# Designing a minibinder against carboxylesterase BioH

The target is carboxylesterase BioH from Pseudomonadaceae.

Target sequence: MRETLILLPGWGLDGALLQPLAKALGGDMQVQVPALPRLSSAAAADWLDELDTRLPHDCWLAGWSLGGMLAAALAARRGKRCRGLITLASNACFVASDTWPTAMPARTYSAFYEGCQDNAGATLKRFAMLCAQGGADARGLSRQLQSHLSTSDESALLAGLRLLASLDNRAALAAYNGPQLHLLAEQDALVPAAAGDALLALLPAGEVDVLEECGHAFVREQADALAVLMLDFIREVSDV

Starting binder sequence: VKFRRIRHDSPEWAEALIARFRSMLEEILESGDSELYRQFVRRYKRKSKRVNEEVVEIFRKFLELLRRRFRR

This is the structural model for those sequences.
């Protein structure tokens, strides 16, 4: 019986973006790509309560960007009822602080948030361009991402951005005893690759890899190679 | 696609890693959970490729304790 893997999407982009990756994994895993909650609340508990209610237990949790941060928090909540955790282009904290400097500068995040308040549609397009930056065909990748922009209203988009800034998964990741793999990209414009060293220092029993010559949207651009890396990890650390 | 595996080798990092595996060992011994034991063996094998020989030796001792408990 194939195990289930939940693959959570990121902020601002429809989960259909992840279908090539889900298909590449699907020969070996039963993959679900659920939508993120559409909430006006930025309280992490509200997002996690909805996900915990909707999603099957005793499965692998994975996610891209914000989805990876939510997967990490849910894995810690579930403990033994989570088979393992894989994050893709995610950080323990998205916004930098004195205690976690390997993240997006606070003023950069604030300008992005204010831009979204002023013009959510334009900000989503700019977000797609930033996700594509650092890829081999950034222009083509950007066009693909822009065909997958979220249709959520402004209230939900802003709540997701506030959640992204307020999540701090350091304690959750350290407490989670199951297998964990964190995949970052060398040329990611949103999550610095330098976070990889900080993550392994925080999580000595975990694993961290940096994919070379990719940006934030390696989940789309490198779907087949990424699936191989993920399946190799899953097979080696489990009985499936 | 090429990737770079992140590595640490400081004594402090090694001590934190050992403490983490010891915590997993203690949970397995207390619970008798054979699925956790099998997962530990696989994680030990994978992690042993990425750490120095001193740490591998400690992990081997952990594995021997588990083998006695579960009789393989």
């Amino acid at each position: 019986m194939r195990e289930t893997l939940i693959l959570l999407p990121g902020w601002g982009l429809d989960g259909a973006l992840l279908q090539p990756l889900a298909k590449a994994l699907g020969g070996d895993m039963q993959v679900q790509v659920p939508a993120l909650p559409r909430l006006s609340s930025a309280a992490a508990a509200d997002w996690l309560d909805e996900l915990d209610t909707r999603l099957p237990h005793d499965c692998w949790l994975a996610g891209w960007s914000l989805g990876g941060m939510l997967a990490a928090a849910l894995a810690a909540r579930r403990g033994k009822r989570c088979r393992g955790l894989i994050t893709l282009a995610s950080n323990a904290c998205f916004v930098a602080s004195d205690t976690w400097p390997t993240a997006m500068p606070a003023r950069t995040y604030s300008a992005f948030y204010e831009g979204c308040q002023d013009n959510a549609g334009a900000t989503l397009k700019r977000f797609a361009m930033l996700c594509a930056q650092g890829g081999a065909d950034a222009r083509g990748l950007s066009r693909q991402l822009q065909s997958h922009l979220s249709t959520s209203d402004e209230s939900a988009l802003l709540a997701g951005l506030r959640l992204l800034a307020s999540l701090d998964n350091r304690a959750a990741l350290a407490a989670y005893n199951g297998p964990q793999l964190h995949l970052l990209a060398e040329q990611d414009a949103l999550v610095p690759a330098a976070a990889g060293d900080a993550l392994l220092a925080l999580l000595p029993a975990g694993e961290v890899d940096v994919l070379e010559e990719c940006g934030h949207a390696f989940v789309r651009e490198q779907a087949d190679a990424l699936a191989v890396l993920m399946l190799d990890f899953i097979r080696e650390v489990s009985d499936v | 696609v090429k990737f770079r595996r992140i590595r640490h080798d400081s004594p402090e990092w090694a001590e934190a890693l050992i403490a983490r595996f010891r915590s997993m060992l203690e949970e397995i011994l207390e619970s008798g959970d054979s699925e956790l034991y099998r997962q530990f063996v696989r994680r030990y094998k994978r992690k042993s490729k990425r750490v120095n020989e001193e740490v591998v030796e400690i992990f081997r001792k952990f594995l021997e304790l588990l083998r006695r408990r579960f009789r393989r």

Every structure here is modelled and every outcome is a prediction from a computed interface score, not a measurement.

## Helix 2 and the N-terminal segment

Step 1 makes Lys2→Arg/Arg46→Leu in the binder. Lys2 pairs its backbone with target Glu212, while Arg46, on helix 2, forms salt bridges with target Glu207 and Glu236. The variant is far inferior to the starting design by the score. Arg2 gains a bridge to Glu212, but Leu46 lies against both glutamates without balancing their charge, probably the greater cost.

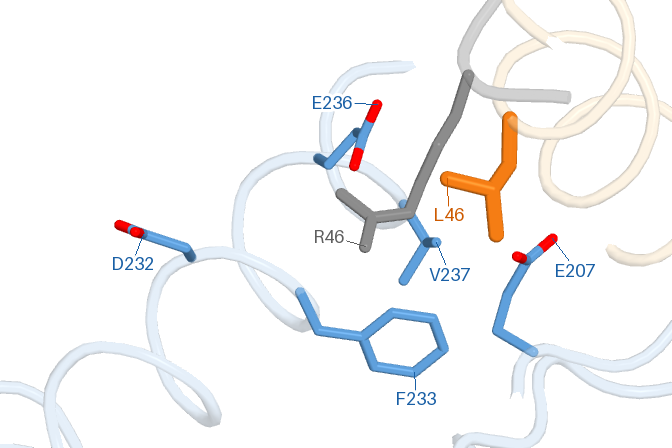
Arg46→Leu near target Glu207, Phe233 and Glu236, with the old side chain gray, the new one orange and target residues blue. These views use one predicted model apiece and draw its polar contacts as dashes; the description keeps to bonds found in a majority of the models.

Step 2 tries Val1→Met/Lys49→Asn. Val1 rests on target Gln222 and Ala225, and Lys49 grazes target Glu236. By the score, this is far inferior to the start. Met1 additionally reaches target Leu211 and Leu226, while binder Arg38 loses its bridge to target Asp239. These shifts hardly explain so large a drop.

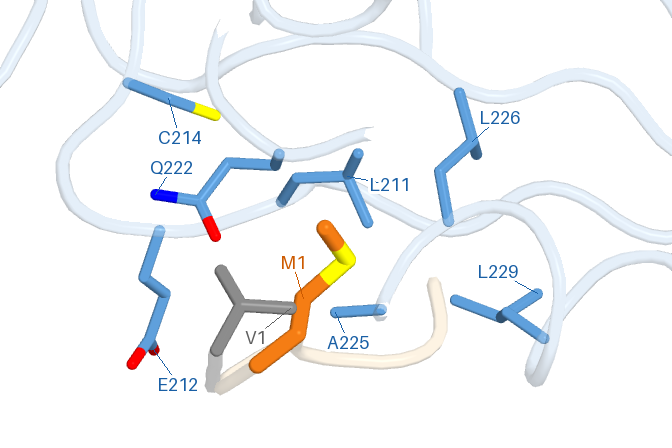
Val1→Met beside target Leu211, Gln222, Ala225 and Leu226.

Step 3, Ile6→Val/His8→Lys, changes the loop after the binder's strand. Ile6 sits against a target patch including Leu200, Val208 and Val210, and His8 hydrogen-bonds to the backbone of target Asp197 and Ala201. The pair is superior by the score and becomes the current lead. Val6 keeps the backbone bond to Val208, and Lys8 lies along Asp197, Leu200 and Ala201 without histidine's hydrogen bonds. The contacts leave the gain unexplained.

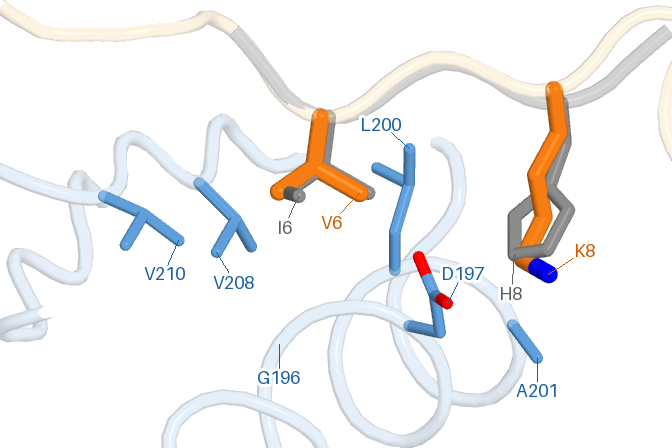
Ile6→Val/His8→Lys against target Asp197, Leu200, Ala201 and Val208.

Step 4 puts Gln39→Tyr/Arg43→Trp on helix 2. Both original residues touch target Pro179, and Arg43 hydrogen-bonds to the backbone of target Asn177 and Gly178. The result is far inferior by the score. The rings contact this loop but make no hydrogen bonds to it, suggesting that packing cannot replace arginine's donors.

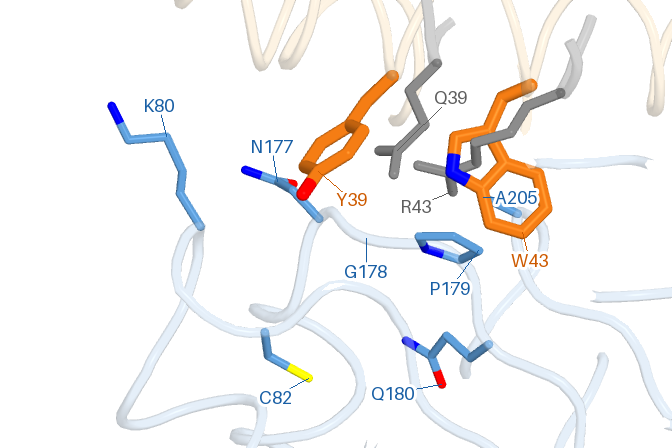
Gln39→Tyr/Arg43→Trp at target Asn177, Gly178 and Pro179.

Step 5 brings Phe3→Val/Leu36→Glu. Phe3, on the strand, covers target Asp209, Leu211 and Leu229, while Leu36 leans on target Lys80. Superior by the score, this becomes the current lead, retaining the step 3 mutations. Val3 gives up Leu211, and Glu36 forms a salt bridge with Lys80. That charge pair is a plausible cause, though neither mutation is tested alone.

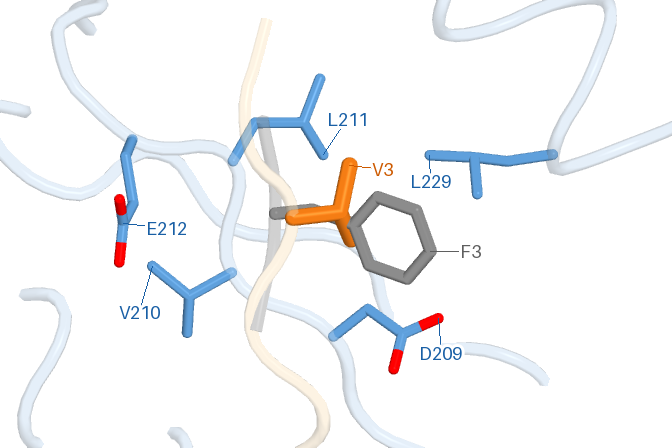
Phe3→Val beside target Asp209, Leu211 and Leu229.

## Both helices and the target's loops

Step 6 repeats Gln39→Tyr/Arg43→Trp on the new lead, where Gln39 only brushes the target and Arg43 still holds the Asn177 loop. By the score, the variant is inferior. Tyr39 now hydrogen-bonds to target Arg83, which apparently does not repay the loss of Arg43's bonds.

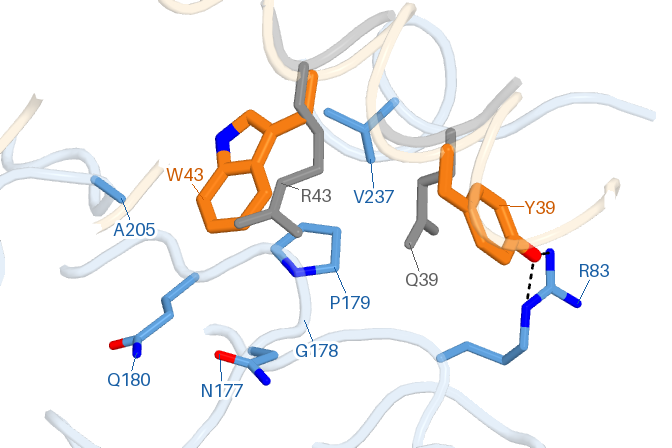
Gln39→Tyr/Arg43→Trp near target Arg83, Asn177 and Pro179.

In step 7, the mutations are Lys8→Phe/Trp13→Val. Lys8 lies by target Asp197, while Trp13, on helix 1, covers target Leu200 and Pro204 and hydrogen-bonds to the Leu200 backbone. This proves far inferior by the score. Phe8 takes up those packing contacts and Val13 touches only target Ala201, so the missing indole and its hydrogen bond may be responsible.

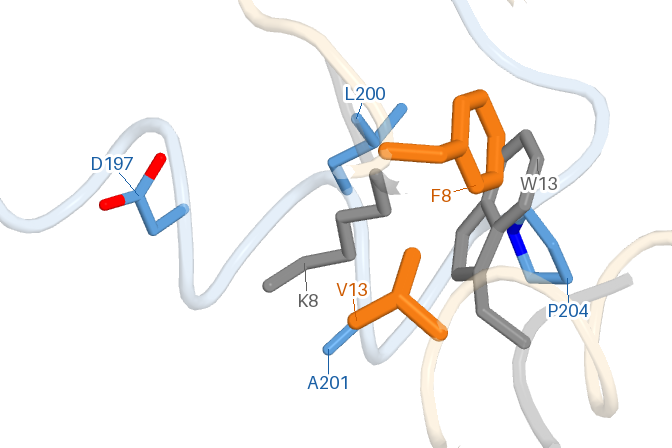
Lys8→Phe/Trp13→Val around target Leu200, Ala201 and Pro204.

Step 8, Arg43→Leu/Lys49→Tyr, replaces the loop-binding arginine and a lysine that skims target Glu236. The score rates it far inferior. Tyr49 stays peripheral, and Leu43 retains only target Pro179, again suggesting that the lost hydrogen bonds matter.

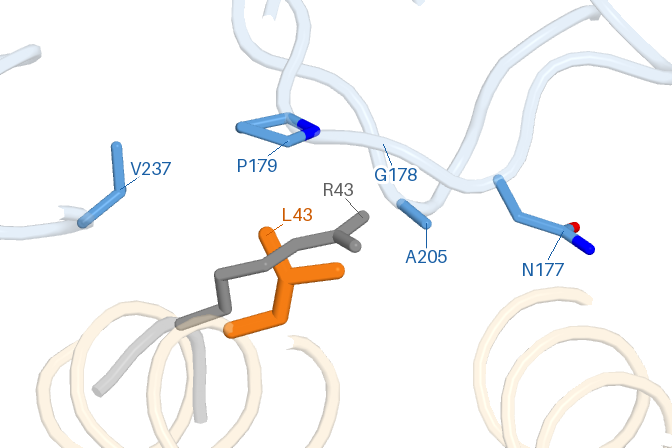
Arg43→Leu facing target Asn177, Gly178 and Pro179.

Step 9 makes Arg20→Ile/Arg43→Trp. Like Arg43, Arg20 hydrogen-bonds to target Asn177, and it also binds the backbone of target Ala174 and Tyr176. The pair is inferior by the score. Ile20 touches target Pro204 and Trp43 spreads over the loop, but neither restores the hydrogen bonds, a likely reason for the decline.

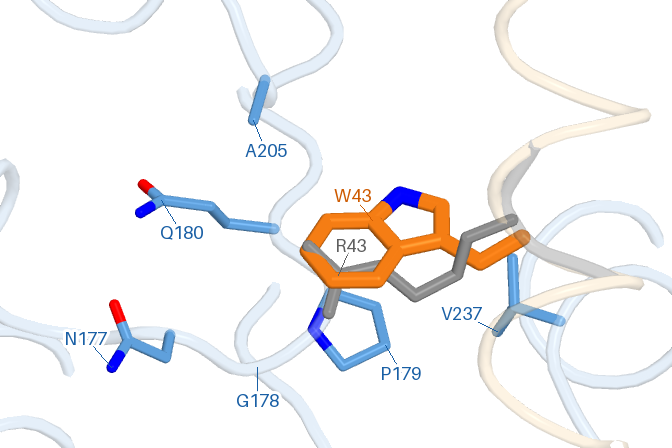
Arg43→Trp among target Asn177, Pro179, Ala205 and Val237.

Step 10 introduces Val3→Tyr/Gln39→Arg. Val3 contacts target Asp209 and Leu229, and Gln39 just reaches target Arg83, Pro179 and Val237. The score is essentially unchanged, so the current lead stays. Tyr3 regains target Leu211, while Arg39 brings a like charge near Arg83; the effects may be small or may cancel.

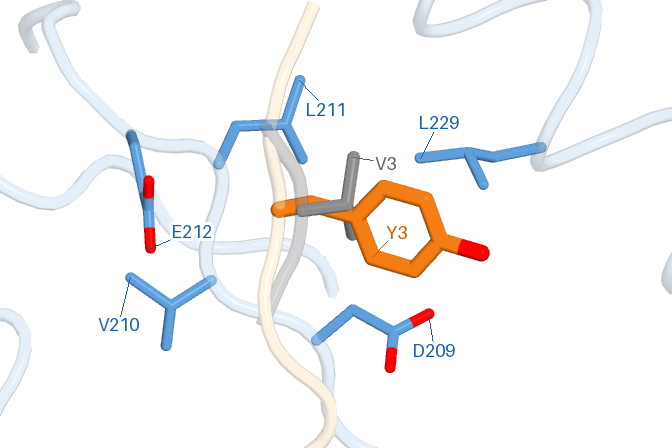
Val3→Tyr beside target Asp209, Leu211 and Leu229.

Step 11 tests Lys8→Ile/Leu17→Glu. Lys8 runs along target Asp197, Leu200 and Ala201, and Leu17 covers target Pro204 and Ala205. The design is far inferior by the score. No reliable bound arrangement emerges, so new contacts cannot be read. A carboxylate facing that nonpolar patch could be costly, but Ile8 may contribute.

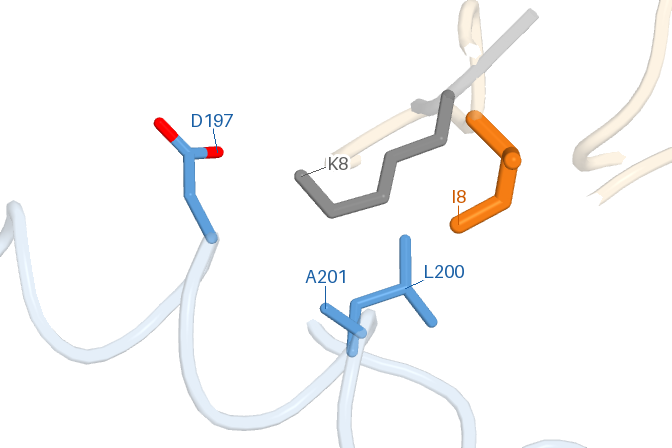
Lys8→Ile with target Asp197, Leu200 and Ala201.

Step 12 is Gln39→Tyr/Glu54→Ala. Gln39 sits at the interface rim, and Glu54, on helix 3, has no lasting target contact. The variant scores about level and is not kept. Tyr39 settles against target Ser238. Its tolerance here points to Arg43→Trp as the likelier liability in steps 4 and 6.

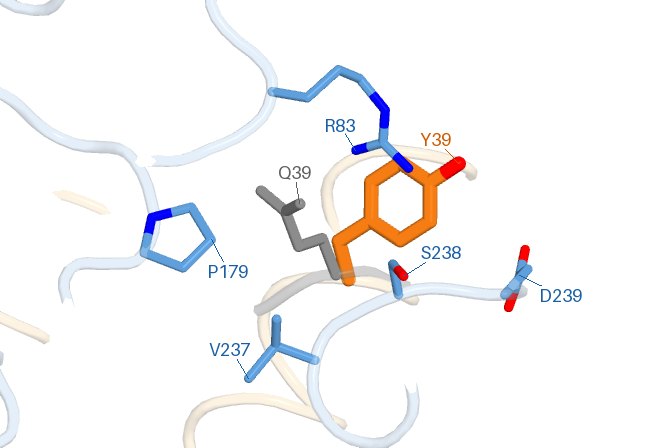
Gln39→Tyr near target Arg83, Val237 and Ser238.

## The strand pairing and helix 1

Step 13 makes Arg4→Ile/Val6→Met, at residues that pair with the backbone of target Val210 and Val208, respectively. By the score it is comparable, leaving the current lead in place. Both hydrogen bonds survive, presumably because main-chain pairing depends little on these side chains.

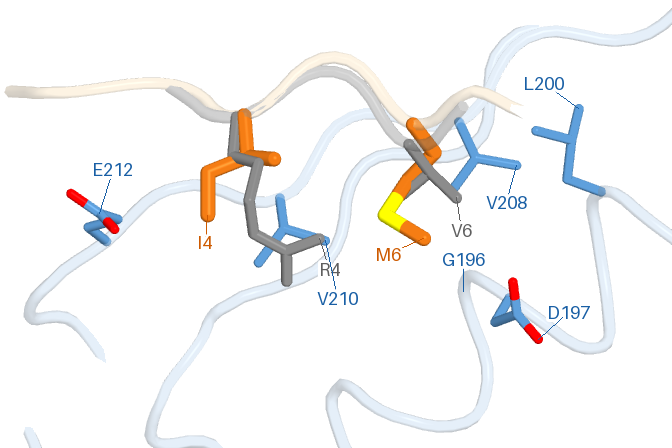
Arg4→Ile/Val6→Met along target Val208, Val210 and Glu212.

With step 14 come Arg7→Thr/Arg20→Val. Arg7 scarcely meets target Leu200, whereas Arg20 hydrogen-bonds to target Ala174, Tyr176 and Asn177. The score hardly moves, and neither mutation is carried forward. Thr7 remains marginal and Val20 touches only target Ala205. Arg20's bonds thus look dispensable, which casts suspicion on Trp43 in step 9.

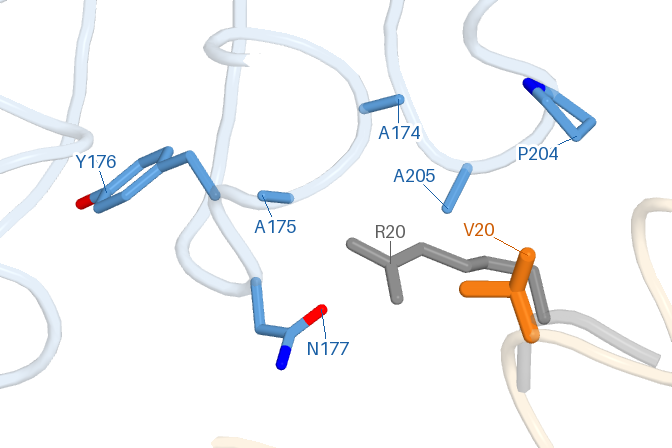
Arg20→Val near target Ala174, Tyr176, Asn177 and Ala205.

Step 15, Arg4→Tyr/Trp13→Tyr, alters the partner of target Val210 and the ring over target Leu200 and Pro204. It comes out inferior by the score. Tyr4 preserves the pairing, and Tyr13 keeps the packing but hydrogen-bonds to the backbone of Pro204 instead of Leu200. Tryptophan may simply fit this site better.

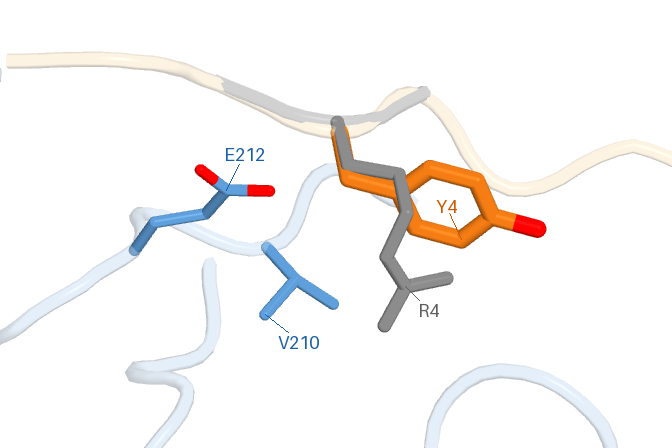
Arg4→Tyr beside target Val210 and Glu212.

Step 16 tries Val1→Ile/Glu27→Ser. Val1 touches target Leu211 and Gln222, and Glu27 hydrogen-bonds to target Asn177. The score shows a near tie, and the current lead stands. Ile1 adds target Cys214 and Ala225 while Ser27 loses contact, changes that seem minor or offsetting.

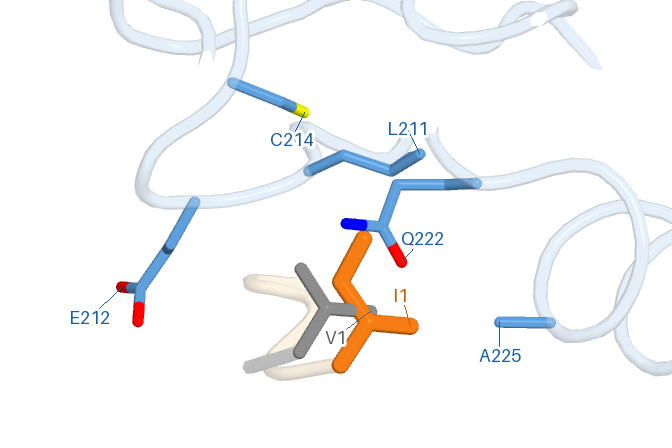
Val1→Ile among target Leu211, Cys214, Gln222 and Ala225.

## The whole interface

The best design is that of step 5, carrying Phe3→Val/Ile6→Val/His8→Lys/Leu36→Glu. It is superior to the start by the score, and its interface is confidently predicted.

Final sequence: VKVRRVRKDSPEWAEALIARFRSMLEEILESGDSEEYRQFVRRYKRKSKRVNEEVVEIFRKFLELLRRRFRR

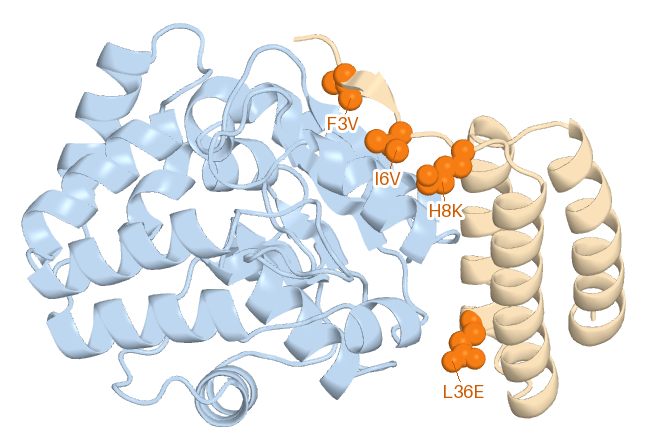
The final complex, with the target pale blue, the binder pale orange and side chains that differ from the start as orange spheres.

The predictions favor a binder whose residues 2, 4 and 6 pair with the target backbone from Val208 to Glu212, with some freedom in their side chains. Valine suffices at binder positions 3 and 6, alongside lysine at 8. Binder Trp13 and Leu17 appear to supply the nonpolar cover that suits target Leu200, Pro204 and Ala205.

On helix 2, the predictions favor charged side chains: Glu36 for target Lys80, Arg46 for target Glu207 and Glu236, and, most consistently, Arg43 for the backbone of target Asn177 and Gly178. Binder positions 7, 20, 27, 39 and 54 look more permissive. Because the mutations come in pairs, these assignments remain inferences. The changes to avoid, by these predictions, are hydrophobic replacements at 8, 43 or 46, a smaller residue at 13, an acid at 17, and possibly the loss of Lys49.